Interviewer: What is the target?

Designer: A PIN domain ribonuclease of the VapC toxin family, from Balneolaceae. The site is a mostly helical surface mixing aromatic and charged side chains. Every structure here, and every gain, loss or tie, is computed rather than measured.

Interviewer: The target's sequence is: MKILIDSDVCIDFLTGRAPHFMYSQKLFWKAENNQLDAVVSPESFSNIFYVLRKFYTSEHIITKLNGMRSLVEVANLNGSVIDQALNAGWSDFEDAIQHFYAIDSSCEAIITRNLRDYKKAKLQVFTPFELIEQL

The starting design, an 85-residue minibinder, is: SRLAKFPDSLTFKEQLEHGKNFGAEVEPDDEDGRAIFRKLGTAIVKSASTPEEEKAAQEFLDEYAKDPELKKRVLEQAEKELAEQ

Predicted complex (target, then binder):
């Protein structure tokens, strides 16, 4: 199963902090064991770095991102994803971009903490808990 | 991978924090959770390099493994991995 993991789930994994980290850890554990094919967008790496700068030095963030990079495939940056997101009419443009990265990467689902962010999605959307429970 | 693997890419302090947060919530019958705990615990033991860190790693296993066999498996796995370096 090929999945796109949203930035919020990646942050939960990288920080290891309650309450959301249990199922983010299990998700990335399955990716490490080749039970899932995990995809993360290039924009997510930039966004994660920006968010984590509030808590960690740049050197620590790069180390964390290197660890995550070893577990995931990175989606291809291309203009078609941007063009589709610009045309989609979503209230949150960043979420539309993630959705079209998932489609472009042939993902079967998007994994996020907030299902409402993806209510217009054209593919399955799960929380980490929901995906782990059905596997 | 050419890059450091998670959780080995974390500092000892971070590994310990992750291990405690995860170990506090893992259930005895959670097979995947127990496997993840072993991996986190193995990294903690491997990265402990001072007497203070070794003591903290031991205290972590004593408090969070909850099972002498799980503690034993963590220590054996860490010893095996250090010997392979």
């Amino acid at each position: 199963m090929k999945i796109l993991i949203d930035s919020d789930v990646c942050i939960d994994f990288l920080t290891g902090r309650a309450p959301h980290f249990m199922y983010s850890q299990k998700l990335f554990w399955k990716a490490e064991n080749n039970q899932l094919d995990a995809v993360v967008s290039p924009e997510s790496f930039s966004n994660i770095f920006y968010v984590l700068r509030k808590f960690y030095t740049s050197e620590h963030i790069i180390t964390k991102l290197n660890g995550m990079r070893s577990l995931v495939e990175v989606a291809n940056l291309n203009g078609s994803v941007i063009d589709q997101a610009l045309n989609a009419g979503w209230s949150d443009f960043e979420d539309a971009i993630q959705h079209f990265y998932a489609i472009d990467s042939s993902c079967e689902a998007i994994i996020t903490r907030n299902l409402r962010d993806y209510k217009k999605a054209k593919l399955q959307v799960f929380t980490p808990f929901e995906l782990i429970e059905q596997l | 991978s050419r890059l450091a693997k998670f959780p080995d890419s974390l500092t000892f302090k971070e590994q310990l924090e992750h291990g405690k947060n995860f170990g506090a919530e893992v259930e005895p019958d959670d097979e995947d959770g127990r496997a993840i705990f072993r991996k986190l615990g193995t990294a903690i033991v491997k990265s402990a390099s001072t007497p203070e860190e070794e003591k903290a790693a031991q205290e972590f296993l004593d408090e969070y493994a909850k099972d002498p066999e799980l503690k034993k498996r963590v220590l054996e796995q860490a010893e095996k991995e250090l010997a392979e370096q």

Each trial alters the running best binder. Characterise the outcome of Ile36 to Val.

Designer: Greatly impaired binding is predicted. Ile36, in helix 3, rests against the target's Lys26 and Trp29, and the variant has no reliable placement. Valine, a carbon shorter, may leave that spot underfilled.

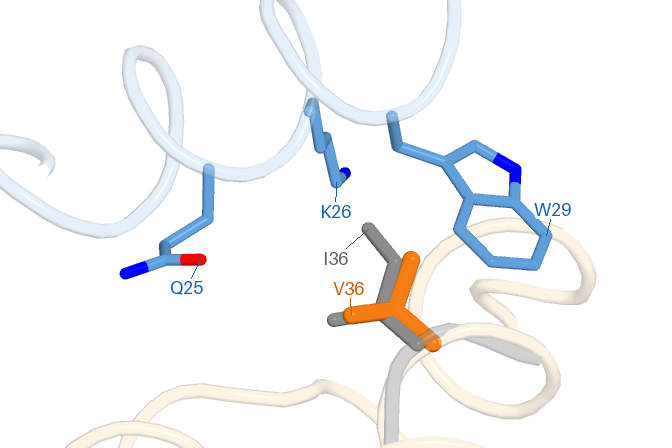
Ile36 to Val overlaid on the earlier pose, with the old side chain gray, the new orange, and the target's Gln25, Lys26 and Trp29 blue. Here and below, any dashes link polar atoms that lie close in one sampled model; the description keeps to bonds found in a majority of the models.

Interviewer: True or false: Lys13 to Glu would cost some binding.

Designer: False; predicted binding is retained. Neither side chain at this helix 2 position touches the target consistently, which probably makes the charge reversal harmless. Lys13 stays.

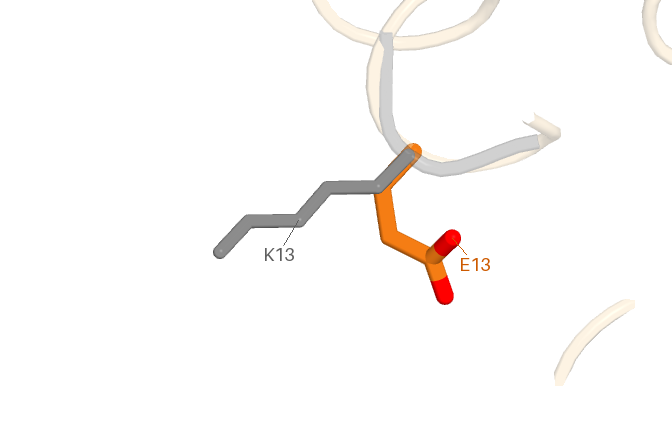
Lys13 to Glu, with no target residue near enough to draw.

Interviewer: What is the net effect of Val26 to Ile with Lys39 to Arg?

Designer: A large predicted loss. Val26, in a loop, only grazes the target's Met22, while Lys39, in helix 3, lies on its Trp29 and forms a salt bridge with its Glu32. Both replacements are bulkier, and either could explain why the model cannot dock the variant with confidence.

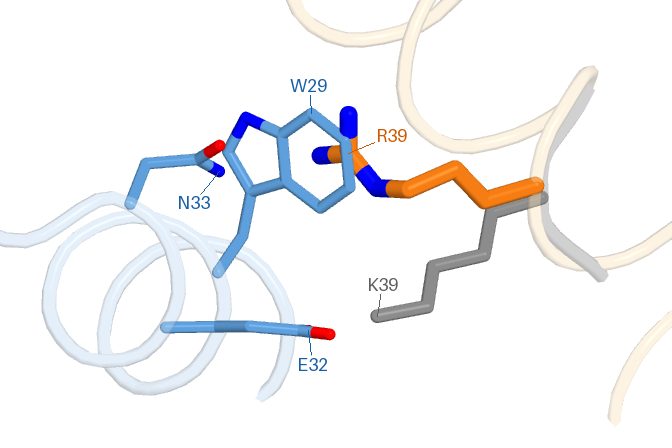
Lys39 to Arg overlaid on the earlier pose, beside the target's Trp29, Glu32 and Asn33.

Interviewer: Is Leu40 to Met a neutral change?

Designer: No, it's predicted to be beneficial. Leu40, in helix 3, has no lasting contact, whereas methionine reaches the target's Phe21 and Gln25, plausibly because it is longer and more flexible. The binder's Phe6 also gains contact with the target's Leu14. Met40 joins the running best.

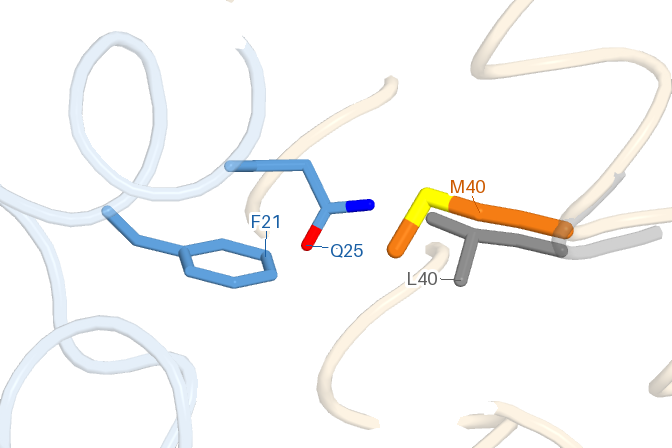
Leu40 to Met near the target's Phe21 and Gln25.

Interviewer: Estimate whether Ala4 to Leu improves, impairs or maintains binding.

Designer: It likely maintains predicted binding. Ala4, in helix 1, touches the target's Glu32, and leucine makes no steady contact, so that touch seems to matter little. Ala4 stays.

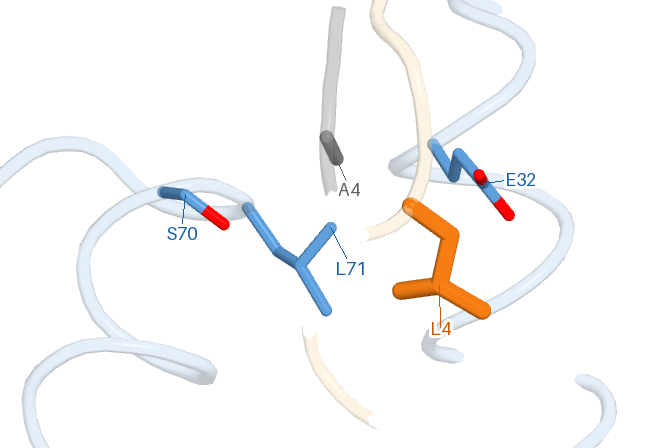
Ala4 to Leu near the target's Glu32, Ser70 and Leu71.

Interviewer: Might Asp30 to Glu with Lys39 to Phe bind more poorly?

Designer: Yes, far poorer binding is expected, with no trustworthy pose. The loop residue Asp30 pairs with the target's Lys26, and Lys39 with its Glu32. Glutamate keeps the charge but lengthens the reach, and phenylalanine cannot form a salt bridge. Either could be responsible.

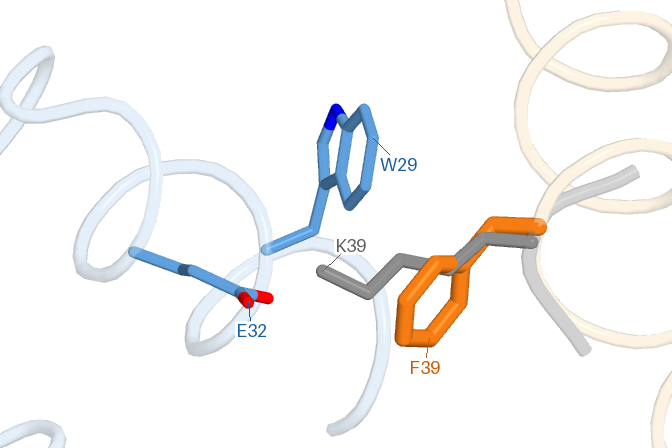
Lys39 to Phe overlaid on the earlier pose, beside the target's Trp29 and Glu32.

Interviewer: How would you characterise Phe22 to Met?

Designer: Severely impaired binding, by prediction. Phe22, in helix 2, nestles against the target's Phe21, Met22 and Gln25, and the variant finds no convincing placement. That patch seems to need a broad, rigid ring more than a flexible chain.

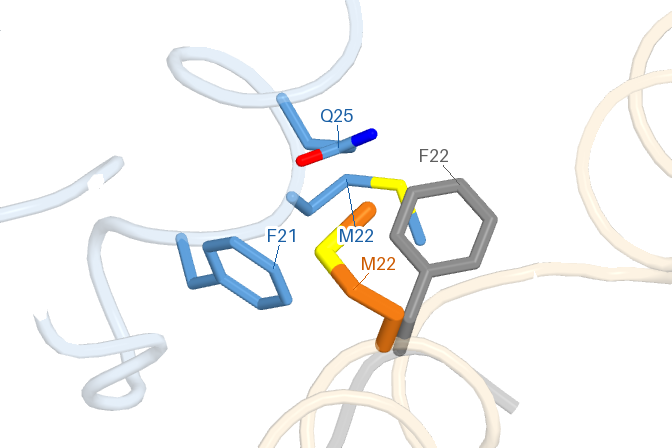
Phe22 to Met overlaid on the earlier pose, beside the target's Phe21, Met22 and Gln25.

Interviewer: True or false: Ile36 to Pro would cost some binding.

Designer: True, much of the predicted binding is lost, and the pose becomes uncertain. Ile36 now covers the target's Gln25, Lys26 and Trp29. Like valine, proline offers less bulk, and it may also distort helix 3.

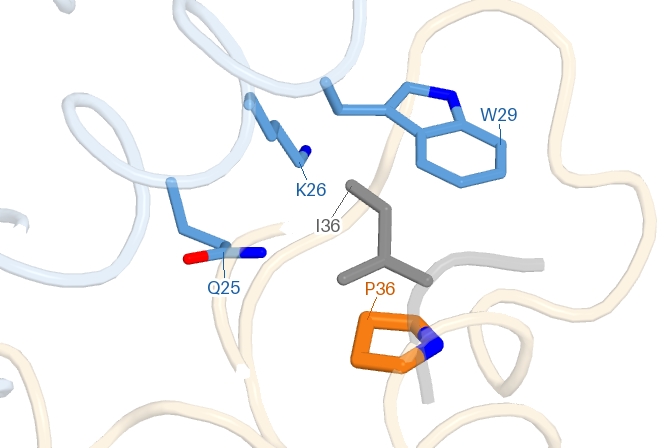
Ile36 to Pro overlaid on the earlier pose, beside the target's Gln25, Lys26 and Trp29.

Interviewer: What is the net effect of Asp32 to Gly?

Designer: A large computed loss, leaving no dependable pose. Asp32, in helix 3, forms a salt bridge with the target's Lys30. Glycine removes that charge and tends to loosen helices, and both effects may contribute.

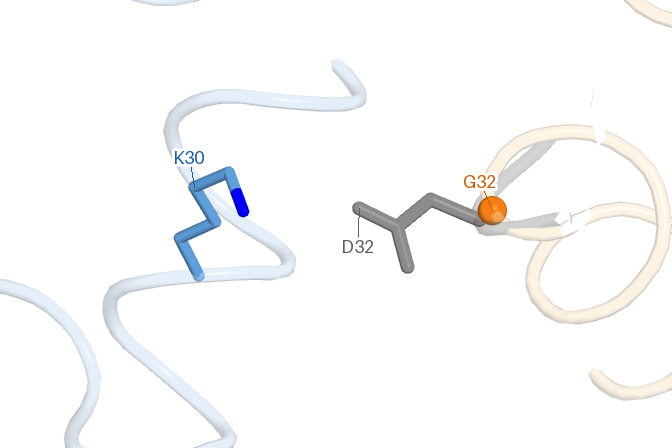
Asp32 to Gly overlaid on the earlier pose, beside the target's Lys30.

Interviewer: Is His18 to Phe with Asn21 to Gln neutral?

Designer: Yes, about neutral in the prediction. In helix 2, His18 hydrogen bonds to the backbone of the target's Thr15 and Gly16, and Asn21 to that of Gly16. Those bonds go, but Phe18 lies against the target's Leu14, Thr15 and Gly16, and Gln21 against its Phe21. Packing may offset the lost bonds. Neither change is kept.

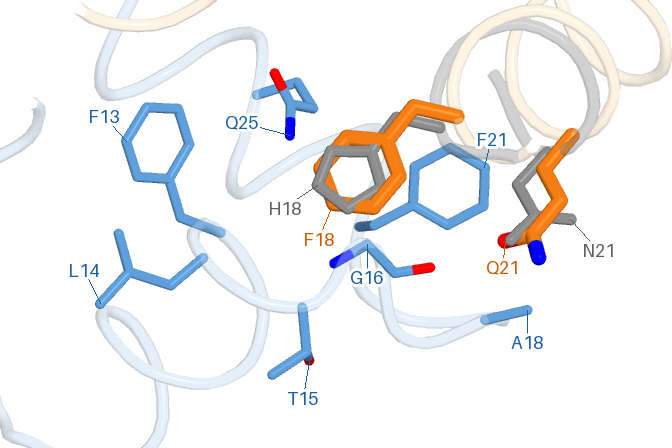
His18 to Phe and Asn21 to Gln near the target's Leu14, Thr15, Gly16 and Phe21.

Interviewer: Estimate the effect of Pro7 to Tyr with Ser9 to Gly.

Designer: It likely improves binding, by a large predicted margin. In helix 1, Pro7 has no stable contact, but tyrosine hydrogen bonds to the target's Gln25. Ser9 leans on the target's Thr63, which glycine only brushes. The binder's Ser1 and Arg2 gain hydrogen bonds to the target's Glu32, while Lys39 loses its salt bridge there. Helix 1 may be settling differently, though this trial cannot divide the credit. Both changes carry forward.

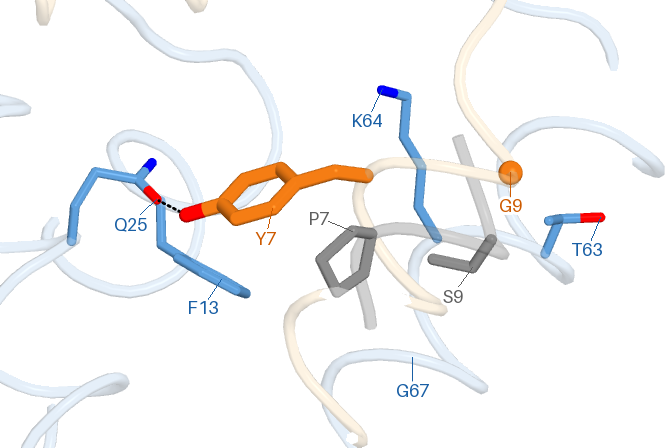
Pro7 to Tyr and Ser9 to Gly near the target's Phe13, Gln25, Thr63, Lys64 and Gly67.

Interviewer: Might Leu3 to Phe with Glu14 to Val bind more poorly?

Designer: Yes, much poorer binding is expected, without a credible pose. Leu3, in helix 1, fits against the target's Phe13, Trp29 and Glu32. Glu14, in helix 2, hydrogen bonds to its His60 and pairs with its Lys64. A ring may crowd the first spot, and valine cannot supply the polar bonds at the second, but their effects aren't separated.

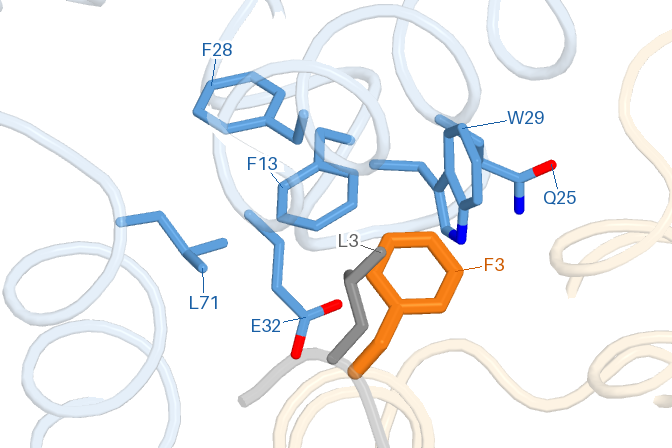
Leu3 to Phe near the target's Phe13, Trp29, Glu32 and Leu71.

Interviewer: Characterise the outcome of Glu25 to Tyr with Asp30 to Ala.

Designer: Strongly impaired binding is predicted. Position 25, in helix 2, touches the target's Met22 either way, but alanine gives up the salt bridge to its Lys26. The binder's Asn21 also slips off the target's Phe21, while Ile36 regains a contact with its Gln25. The missing bridge is a plausible but unproven cause.

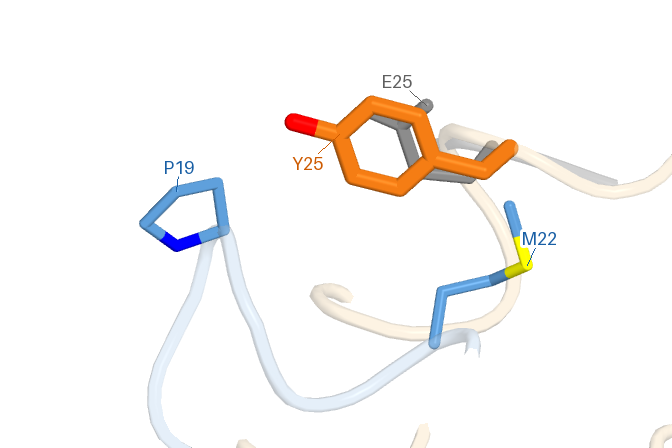
Glu25 to Tyr near the target's Pro19 and Met22.

Interviewer: True or false: His18 to Phe alone would cost some binding.

Designer: False; it gains predicted binding and enters the running best. The ring gives up histidine's hydrogen bonds, still covers the target's Thr15 and Gly16, and adds its Phe21, so aromatic packing seems worth more here. Gln21 may have masked this gain earlier, although helix 1 has also changed since.

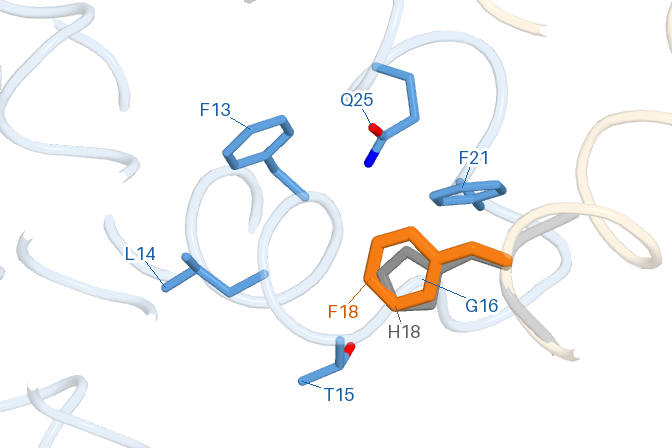
His18 to Phe near the target's Thr15, Gly16 and Phe21.

Interviewer: What is the net effect of Tyr7 to Ile?

Designer: A large predicted loss. The hydrogen bond to the target's Gln25 disappears, and isoleucine, like the original proline, makes no regular contact. Extra contacts from the binder's Arg2 to the target's Ala31 and Glu32 don't compensate. Tyrosine's reach and hydroxyl appear to matter.

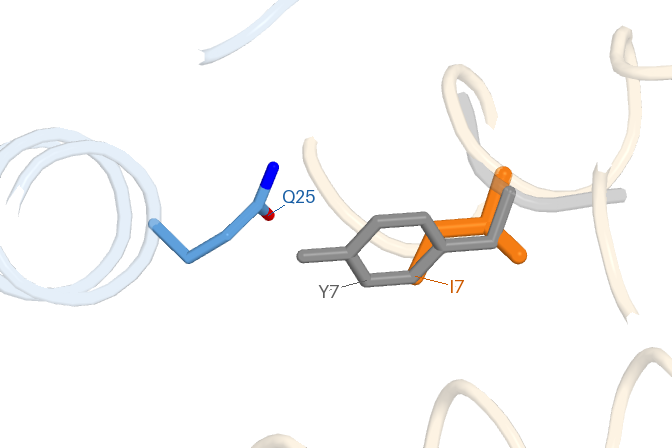
Tyr7 to Ile near the target's Gln25.

Interviewer: Is Arg2 to Lys neutral?

Designer: Yes, predicted to be about neutral. In helix 1, both touch the target's Ser70 and Leu71, and both hydrogen bond to its Ser70 and Glu32. Lysine drops only the bond to Glu32's backbone, so either long, positive side chain seems adequate. Arg2 stays.

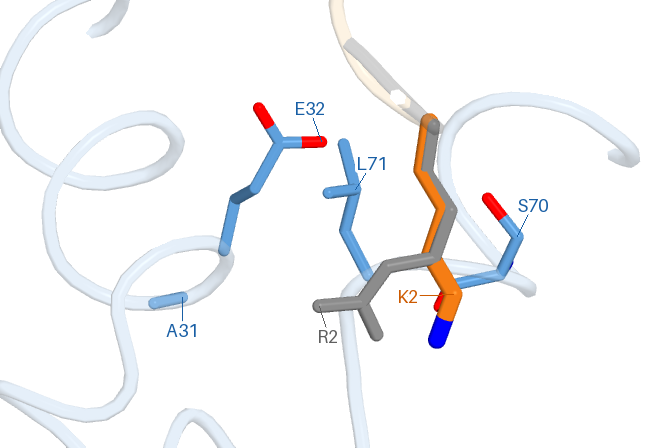
Arg2 to Lys near the target's Ala31, Glu32, Ser70 and Leu71.

Interviewer: Which design is best overall?

Designer: The one carrying Tyr7, Gly9, Phe18 and Met40. It is predicted to bind far better than the start, with a confidently modelled interface. Its sequence is: SRLAKFYDGLTFKEQLEFGKNFGAEVEPDDEDGRAIFRKMGTAIVKSASTPEEEKAAQEFLDEYAKDPELKKRVLEQAEKELAEQ

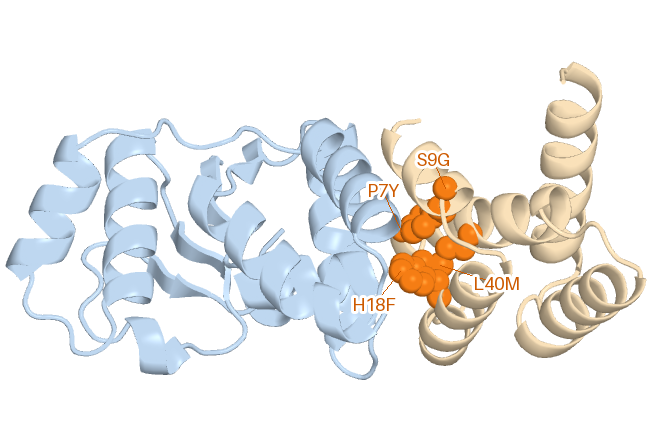
The final complex, with the target pale blue, the binder pale orange and the changed side chains as orange spheres.

Interviewer: What does this target want from a binder?

Designer: The predictions favor hydrophobic cover for the target's Phe21 and Trp29: aromatic rings at binder positions 18 and 22, a long methionine at 40 and isoleucine at 36. They also favor Tyr7 reaching the target's Gln25, and an acidic Asp32 facing its Lys30.

The binder's Leu3 and Phe6 cover the target's Phe13, Lys39 lies on its Trp29, and Glu14 and Asp30 pair with its Lys64 and Lys26. These look worth keeping, though Phe6 is untested and the others change only in pairs. Binder positions 2, 4 and 13 tolerate the changes tried. The predictions argue against shrinking Ile36, losing the ring at 7 or 22, or stripping the acids that face the target's lysines.